Mutating a minibinder against a Leptospira helix-turn-helix protein

The target is a DNA-binding helix-turn-helix protein from Leptospira santarosai.

Target sequence: MSDSKTFIHTKKNKTLTLSLYRAVRNFLKIAEILPFFFKSSLKIPNHSAPSTESKNPRNILQNIDLQKVEFKLNEFLVQKNYTDEEIRLPDFAAAIGLSTHQASHYLNKKLKTNFSDFINFNRIEEAKRLILIGDSRFTLLDITFESGFNSITTFHRACIKFAGCSPKMLRKKILENKSL

Starting binder: MTEKERMRAIYKKQFKELFARLGKANDEYKFFKDFGEENDDPKKKKFAEDNMARVKKAISQLLDAMDEVLEKLA

This is the structural model for those sequences.
């Protein structure tokens, strides 16, 4: 059925998976060394609130056209709306045609993420593009704001979390690999 | 506590202090950026631009120092 697409994506998926594995491993290593740096991001109100809750998760997304949501999500990404530093979950929800509650659920269940991580991951991917094509006069501070972060400290945390290294190291790696 | 553990504690403290200074530098940059945008006087705009350039350089130096500390912690 979709086997040929699967095989092609399998090769790209292995490369992406290995890169993601390295980023997560580096993030965990740095988080172990610098726990103060990640304390607020490690607050998990878990308390064994077991997700044995089968409270009809389908009801939250019931009667919506998921193909239309995916199309609007792609438009959101193509338009780089994540570079708006003031974007909030309600703005995202409206952009993809969902209520705020539905959008949060969609992110968690379909994309396995949360709003903050979703936005900041895409901002890091934009930062990588800006480094690759950018003017040599662009500082990391310029890249911070152009990618949609409202502070370089948030950019720094996101680089470590999603790229597994500091902003300067990320730029160095991208520029060293710029050879075609 | 071993000597290695003692040195790592020192480097962790240094990183935390540099990160706090980075946050302050970011706030200072935003202040001058807003000041320059809110004033039409060319002298005030020039003052804001000069201070933004100074703070940009300080931020670059802080990022370098933080990378040096991360290398010691690796």
């Amino acid at each position: 059925m979709s086997d040929s697409k699967t095989f092609i994506h399998t090769k790209k998926n292995k490369t992406l998976t290995l890169s993601l594995y390295r980023a997560v491993r580096n993030f965990l290593k740095i988080a172990e060394i610098l726990p103060f740096f990640f304390k607020s991001s490690l607050k998990i109100p878990n308390h064994s609130a077991p997700s044995t809750e089968s409270k009809n998760p389908r009801n939250i997304l019931q009667n919506i056209d998921l193909q239309k949501v995916e199309f609007k999500l792609n438009e959101f990404l193509v338009q780089k709306n994540y570079t708006d530093e003031e974007i909030r979950l309600p703005d995202f929800a409206a952009a993809i045609g969902l209520s705020t509650h539905q959008a949060s659920h969609y992110l968690n269940k379909k994309l396995k993420t949360n709003f903050s991580d979703f936005i900041n991951f895409n901002r890091i991917e934009e930062a990588k593009r800006l480094i690759l094509i950018g003017d040599s006069r662009f500082t990391l501070l310029d890249i911070t704001f152009e990618s949609g972060f409202n502070s370089i400290t948030t950019f720094h945390r996101a680089c470590i979390k999603f790229a597994g290294c500091s902003p300067k190291m990320l730029r160095k790696k991208i520029l060293e690999n710029k050879s075609l | 506590m071993t000597e290695k553990e003692r040195m790592r504690a020192i480097y962790k403290k240094q990183f935390k202090e540099l990160f706090a200074r980075l946050g302050k530098a970011n706030d200072e940059y935003k202040f001058f950026k807003d000041f320059g945008e809110e004033n039409d006087d060319p002298k005030k705009k020039k003052f804001a631009e000069d201070n933004m350039a100074r703070v940009k350089k300080a931020i670059s130096q802080l990022l370098d120092a933080m990378d040096e500390v991360l290398e010691k912690l690796a």

All structures and outcomes here are computed predictions rather than measurements, so real binding may differ.

1. What does E28M do to the starting binder, our first template? Binder Glu28, on helix 1, has no steady contact with the target. The candidate underperforms badly in silico, with no reliable binding pose. Contacts don't explain this, and the mutation is dropped.

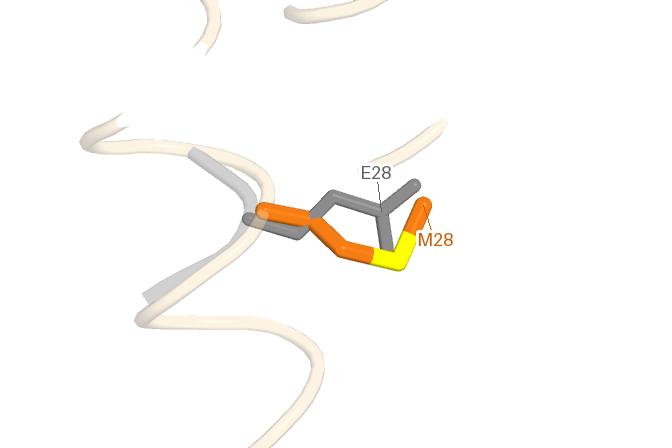
E28M overlaid on the template's pose, with the old side chain gray and the new one orange; target residues, blue in close-ups, are too distant to appear. In every panel, a dashed line is a polar contact in that particular model; the description keeps to bonds found in a majority of the models.

2. How does adding a methyl group with G23A play out? Binder Gly23 only grazes target Thr153. The mutation is expected to hurt, so glycine stays. Alanine grazes the same threonine, while binder Lys12 loses its hydrogen bond to the backbone of target Ile33, possibly because helix 1 shifts a little.

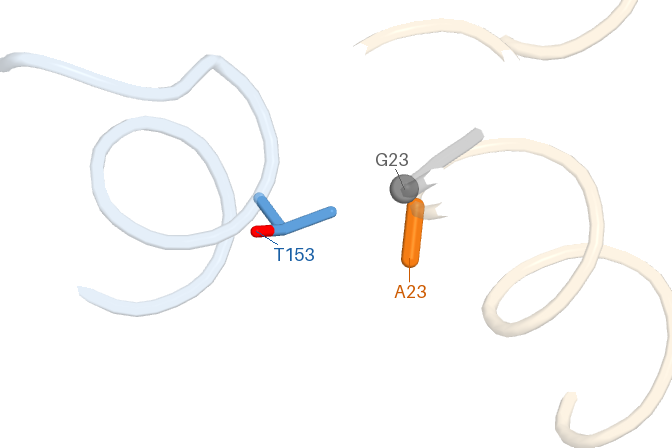
G23A beside target Thr153.

3. What happens when L22F brings in an aromatic ring? Binder Leu22 rests against target Ile152 and Thr153. Predicted affinity is far lower, and the template is unchanged. The candidate cannot be placed with confidence, perhaps because the rigid ring is too bulky for the space leucine fills.

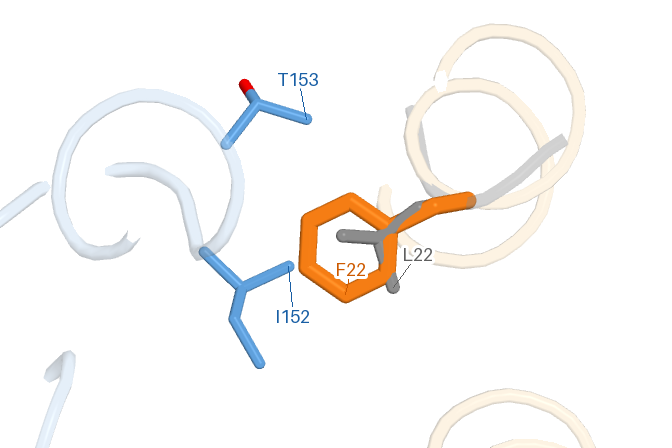
L22F overlaid on the template's pose, with target Ile152 and Thr153.

4. How do K12W, F15L and Y29V fare together? Along helix 1, Lys12 contacts target Ile33 and Leu34, Phe15 meets target Leu34, Phe36 and Phe37, and Tyr29 lies against target Leu141 and Phe145. The set is predicted to be very damaging and is discarded. No convincing complex forms. Shrinking two aromatic residues may leave hydrophobic patches poorly covered, though the large tryptophan could also interfere.

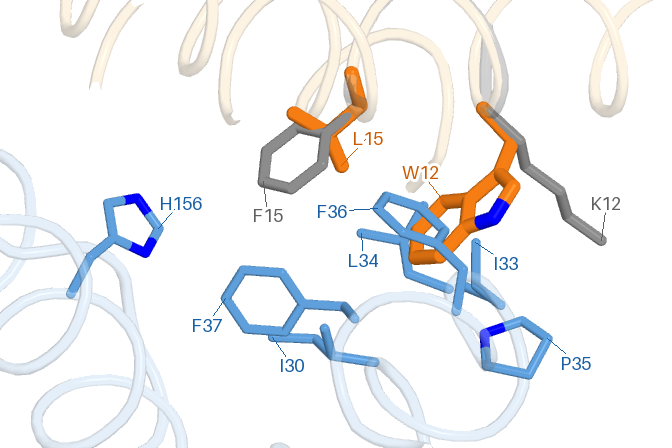
K12W and F15L overlaid on the template's pose, near target Ile33, Leu34, Phe36 and Phe37.

5. What comes of Q61D, on helix 2? Binder Gln61 has no consistent partner on the target. This candidate outperforms the template by a wide margin in silico and replaces it. Asp61 has no consistent partner either, so direct contacts don't account for the gain.

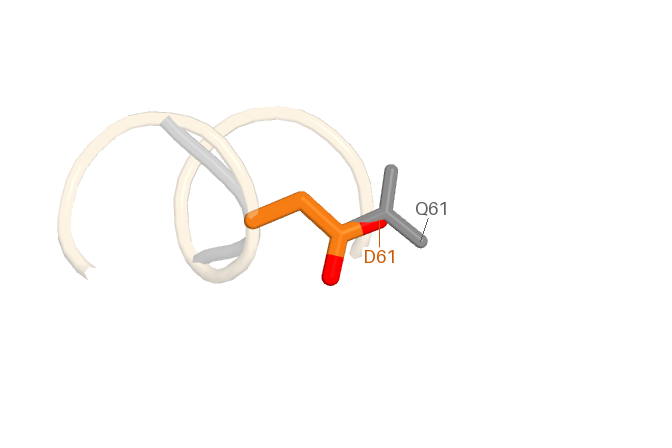
Q61D, with no target residue near enough to draw.

6. Where do N26D, E38R and K72A take the design? Binder Asn26 sits against target Ser151 and Ile152 and hydrogen-bonds to the latter's backbone, while binder Glu38 and Lys72 make no lasting target contact. Predicted affinity is much lower, so the Q61D template stays. Asp26 keeps the old contacts and adds hydrogen bonds to target Thr153, but binder Lys30 comes away from target Phe145. Partly burying a charge may cost more than the new bonds repay, or the other two mutations may act indirectly.

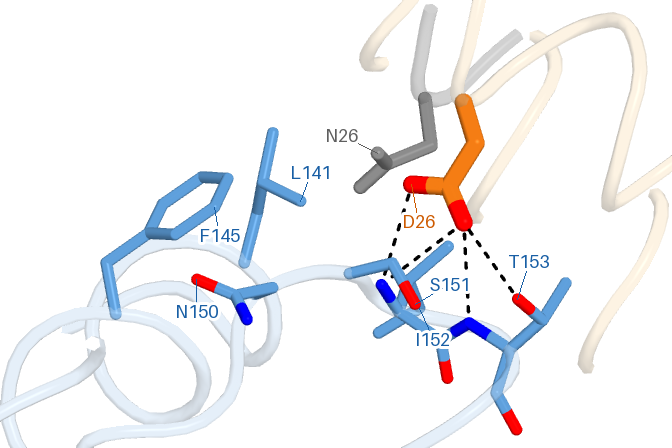
N26D among target Phe145, Asn150, Ser151, Ile152 and Thr153.

7. What is the effect of F19Y, K24Q and S60D? Binder Phe19 touches target Phe37, Thr153, His156 and Arg157. Binder Lys24 has no steady partner, and Ser60, on helix 2, hydrogen-bonds to target Lys168. The combination is predicted to be highly advantageous, and all three join Q61D in the template. Tyr19 gives up target His156 and Arg157, keeps Phe37 and Thr153, and gains a hydrogen bond to the Thr153 backbone. Asp60 forms a salt bridge with target Lys168, while Gln24 stays out of the interface. The hydroxyl anchor and the charge pair are both plausible causes, but their effects cannot be separated.

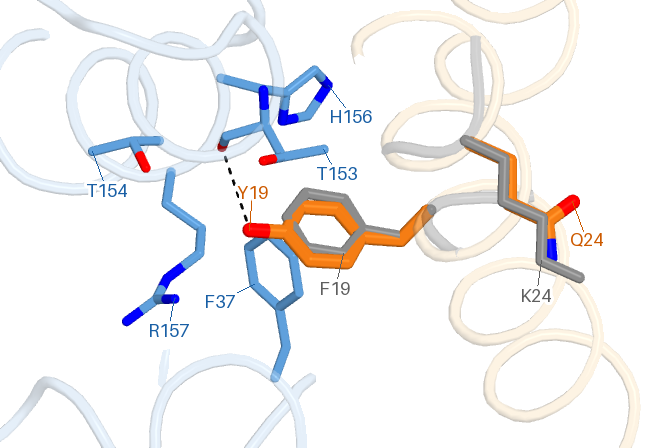
F19Y and K24Q, with target Phe37, Thr153, His156 and Arg157.

8. How does the template respond to K12L, D64E and M66Q? Binder Lys12 now only brushes the target from Ile33 to Phe36. On helix 2, Asp64 forms a salt bridge with target Lys168, and Met66 leans on target His156. These mutations are expected to hurt severely, and none is kept. The pose becomes uncertain. Glutamate preserves the charge but may be too long, and glutamine may cover the histidine less well than methionine.

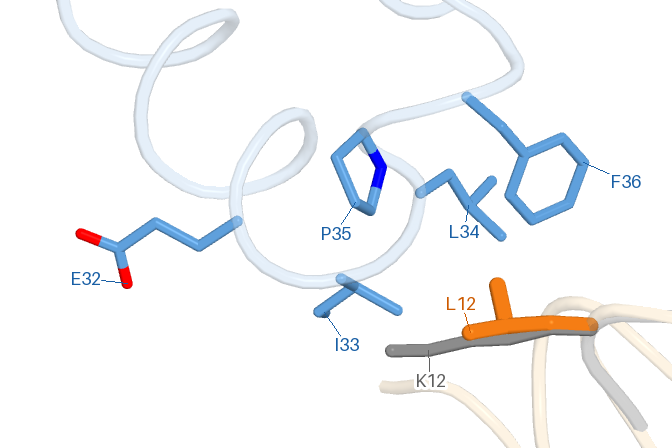
K12L overlaid on the template's pose, beside target Glu32 through Phe36.

9. What does L73Y do near the end of helix 2? Binder Leu73 contacts target Ile33. In silico, the candidate underperforms heavily, and leucine stays. Tyr73 touches target Glu32 as well as Ile33, binder Arg8 gains a salt bridge with that glutamate, and binder Ala74 reaches target Lys29. These added contacts don't explain the loss, and they show that a broader interface need not mean higher predicted affinity.

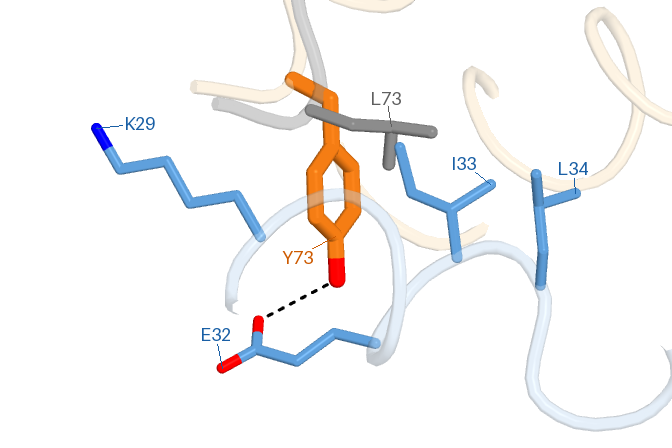
L73Y with target Lys29, Glu32, Ile33 and Leu34.

10. What follows from Y19H, Y29I and K56L? Binder Tyr19 spans target Phe37 and Thr153, and binder Tyr29 covers target Leu141 and Phe145. Lys56, on helix 2, lies along target Thr139 and Leu141 and pairs with target Asp142. Predicted affinity is far lower, leaving the template in place. No dependable pose emerges. Leucine cannot make the salt bridge, and both tyrosine replacements are smaller, so each could contribute.

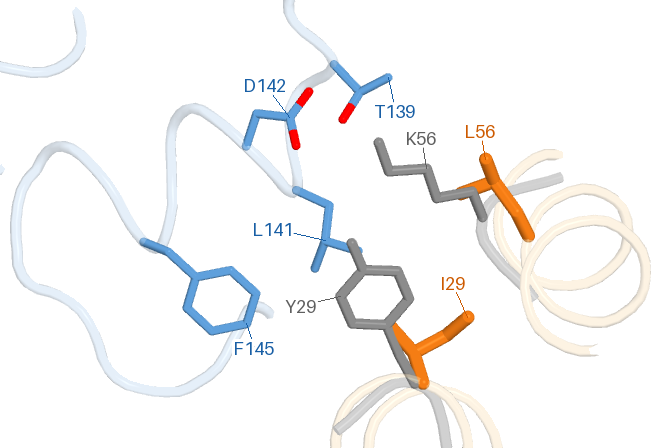
K56L and Y29I overlaid on the template's pose, with target Thr139, Leu141, Asp142 and Phe145.

11. How do K16Y, L22Y and D67E compare with the template? On helix 1, Lys16 lies against target Phe36, and Leu22 against target Ile152 and Thr153. On helix 2, Asp67 hydrogen-bonds to target Ser166. The trio is predicted to be severely damaging and is set aside. Its placement is unresolved. As with L22F, a ring at binder position 22 may crowd the interface, although the other mutations could matter too.

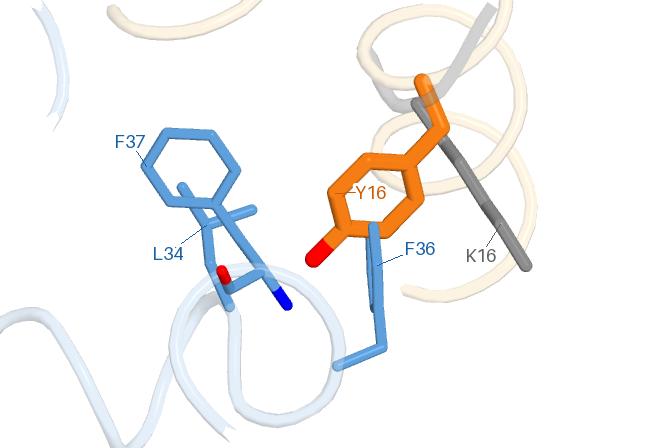
K16Y overlaid on the template's pose, near target Leu34, Phe36 and Phe37.

12. What if helix 2 takes D60P, D67R and L70F? Binder Asp60 and Asp67 engage target Lys168 and Ser166 respectively, and binder Leu70 skims target Leu34, His156, Ile160 and Ser166. The candidate greatly underperforms in silico and is dropped. It has no well-defined pose. Proline removes a salt bridge and may distort the helix, while arginine may bring positive charge too near the target's lysine.

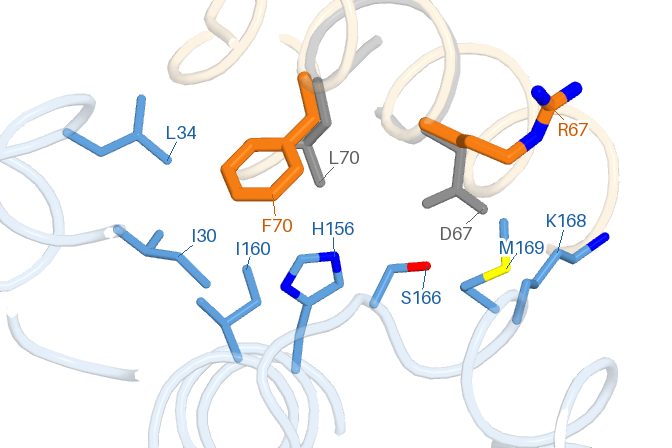
L70F and D67R overlaid on the template's pose, with target Leu34, His156, Ile160, Ser166 and Lys168.

13. What results from Y19K, Y29I and D67T? Binder Tyr19 contacts target Phe37 and Thr153, binder Tyr29 meets target Leu141 and Phe145, and binder Asp67 bonds to target Ser166. Together the mutations are expected to hurt a great deal, so the template holds. The modelled complex is unreliable. Losing both rings probably weakens hydrophobic packing, though neither loss is tested alone.

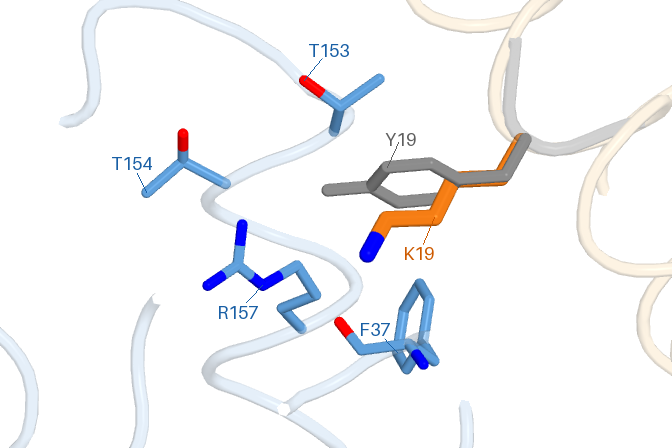
Y19K overlaid on the template's pose, with target Phe37, Thr153, Thr154 and Arg157.

14. How does helix 1 take to F15V, K16S and N26I? Binder Phe15 now nestles among target Leu34, Phe37 and His156, binder Lys16 touches target Phe36, and binder Asn26 bonds to the backbone of target Ile152. Predicted affinity is much lower, and nothing carries forward. No trustworthy pose is found. Valine and serine may be too short to reach the target's rings, and an isoleucine side chain cannot hydrogen-bond.

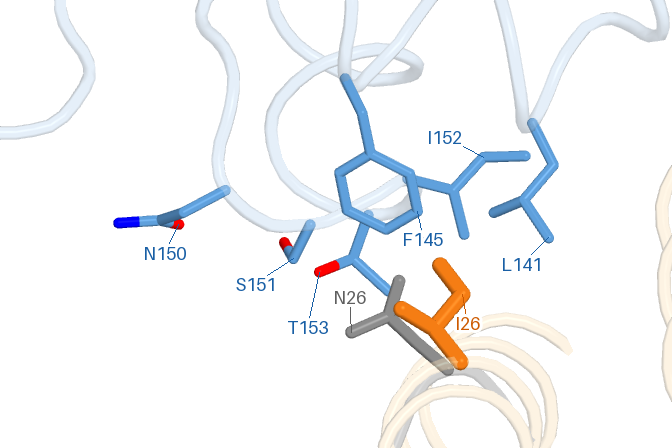
N26I overlaid on the template's pose, near target Asn150, Ser151, Ile152 and Thr153.

15. What do K16D, D60R and L63T change? Binder Lys16 rests on target Phe36, binder Asp60 pairs with target Lys168, and binder Leu63 fits against target Leu140 and Lys168. The set is predicted to be highly damaging and is not adopted. The binder has no clear position on the target. Arginine probably turns attraction into repulsion, while aspartate and threonine offer less nonpolar surface than the residues they replace.

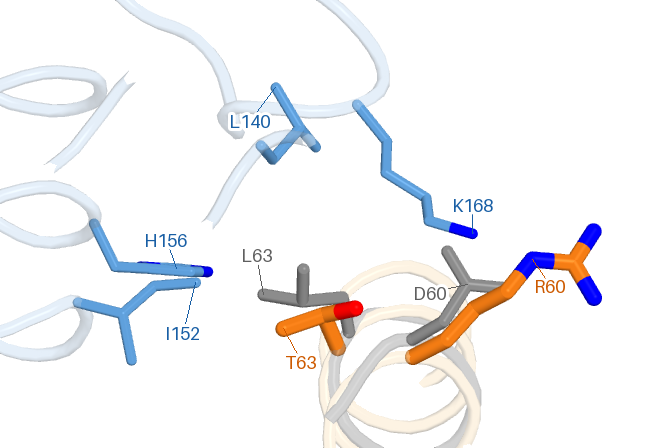
L63T and D60R overlaid on the template's pose, with target Leu140, Ile152, His156 and Lys168.

The best design overall is candidate 7, which carries F19Y, K24Q, S60D and Q61D. It far outperforms the starting binder in silico, and its interface is confidently predicted.

Final sequence: MTEKERMRAIYKKQFKELYARLGQANDEYKFFKDFGEENDDPKKKKFAEDNMARVKKAIDDLLDAMDEVLEKLA

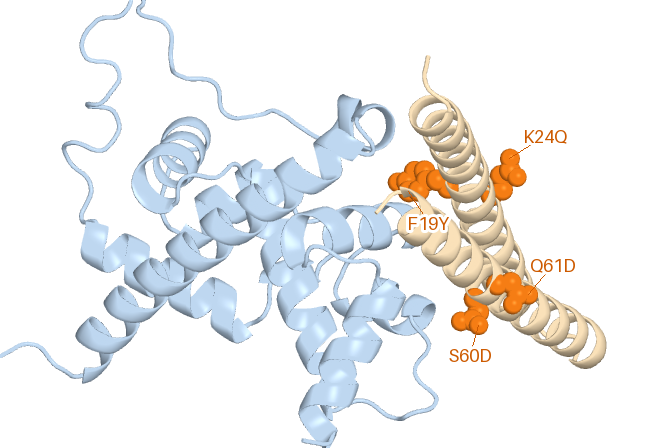
The final complex, with the target pale blue, the binder pale orange and the side chains of F19Y, K24Q, S60D and Q61D as orange spheres.

On binder helix 1, the predictions favor aromatic rings over the target's hydrophobic patches: Phe15 against target Leu34 and Phe37, Tyr19 against target Phe37, and Tyr29 against target Leu141 and Phe145. Between them, aliphatic Leu22 suits target Ile152 and Thr153. Binder Tyr19, Asn26 and Lys30 supply hydrogen bonds to the target's backbone between Asn150 and Thr153.

On helix 2, they favor complementary polar groups: Lys56 opposite target Asp142, Asp60 and Asp64 around target Lys168, and Asp67 at target Ser166. The binder's nonpolar Ile59, Leu63, Met66 and Leu73 cover target Leu141, Leu140, His156 and Ile33 respectively. Binder Glu28 and Asp61 are also preferred, despite having no steady target contact.

Single mutations argue against methionine at binder position 28, alanine at 23, phenylalanine at 22 and tyrosine at 73. With less certainty, the combined mutations argue against shrinking the aromatic residues, replacing binder Asn26 or putting positive charge near target Lys168.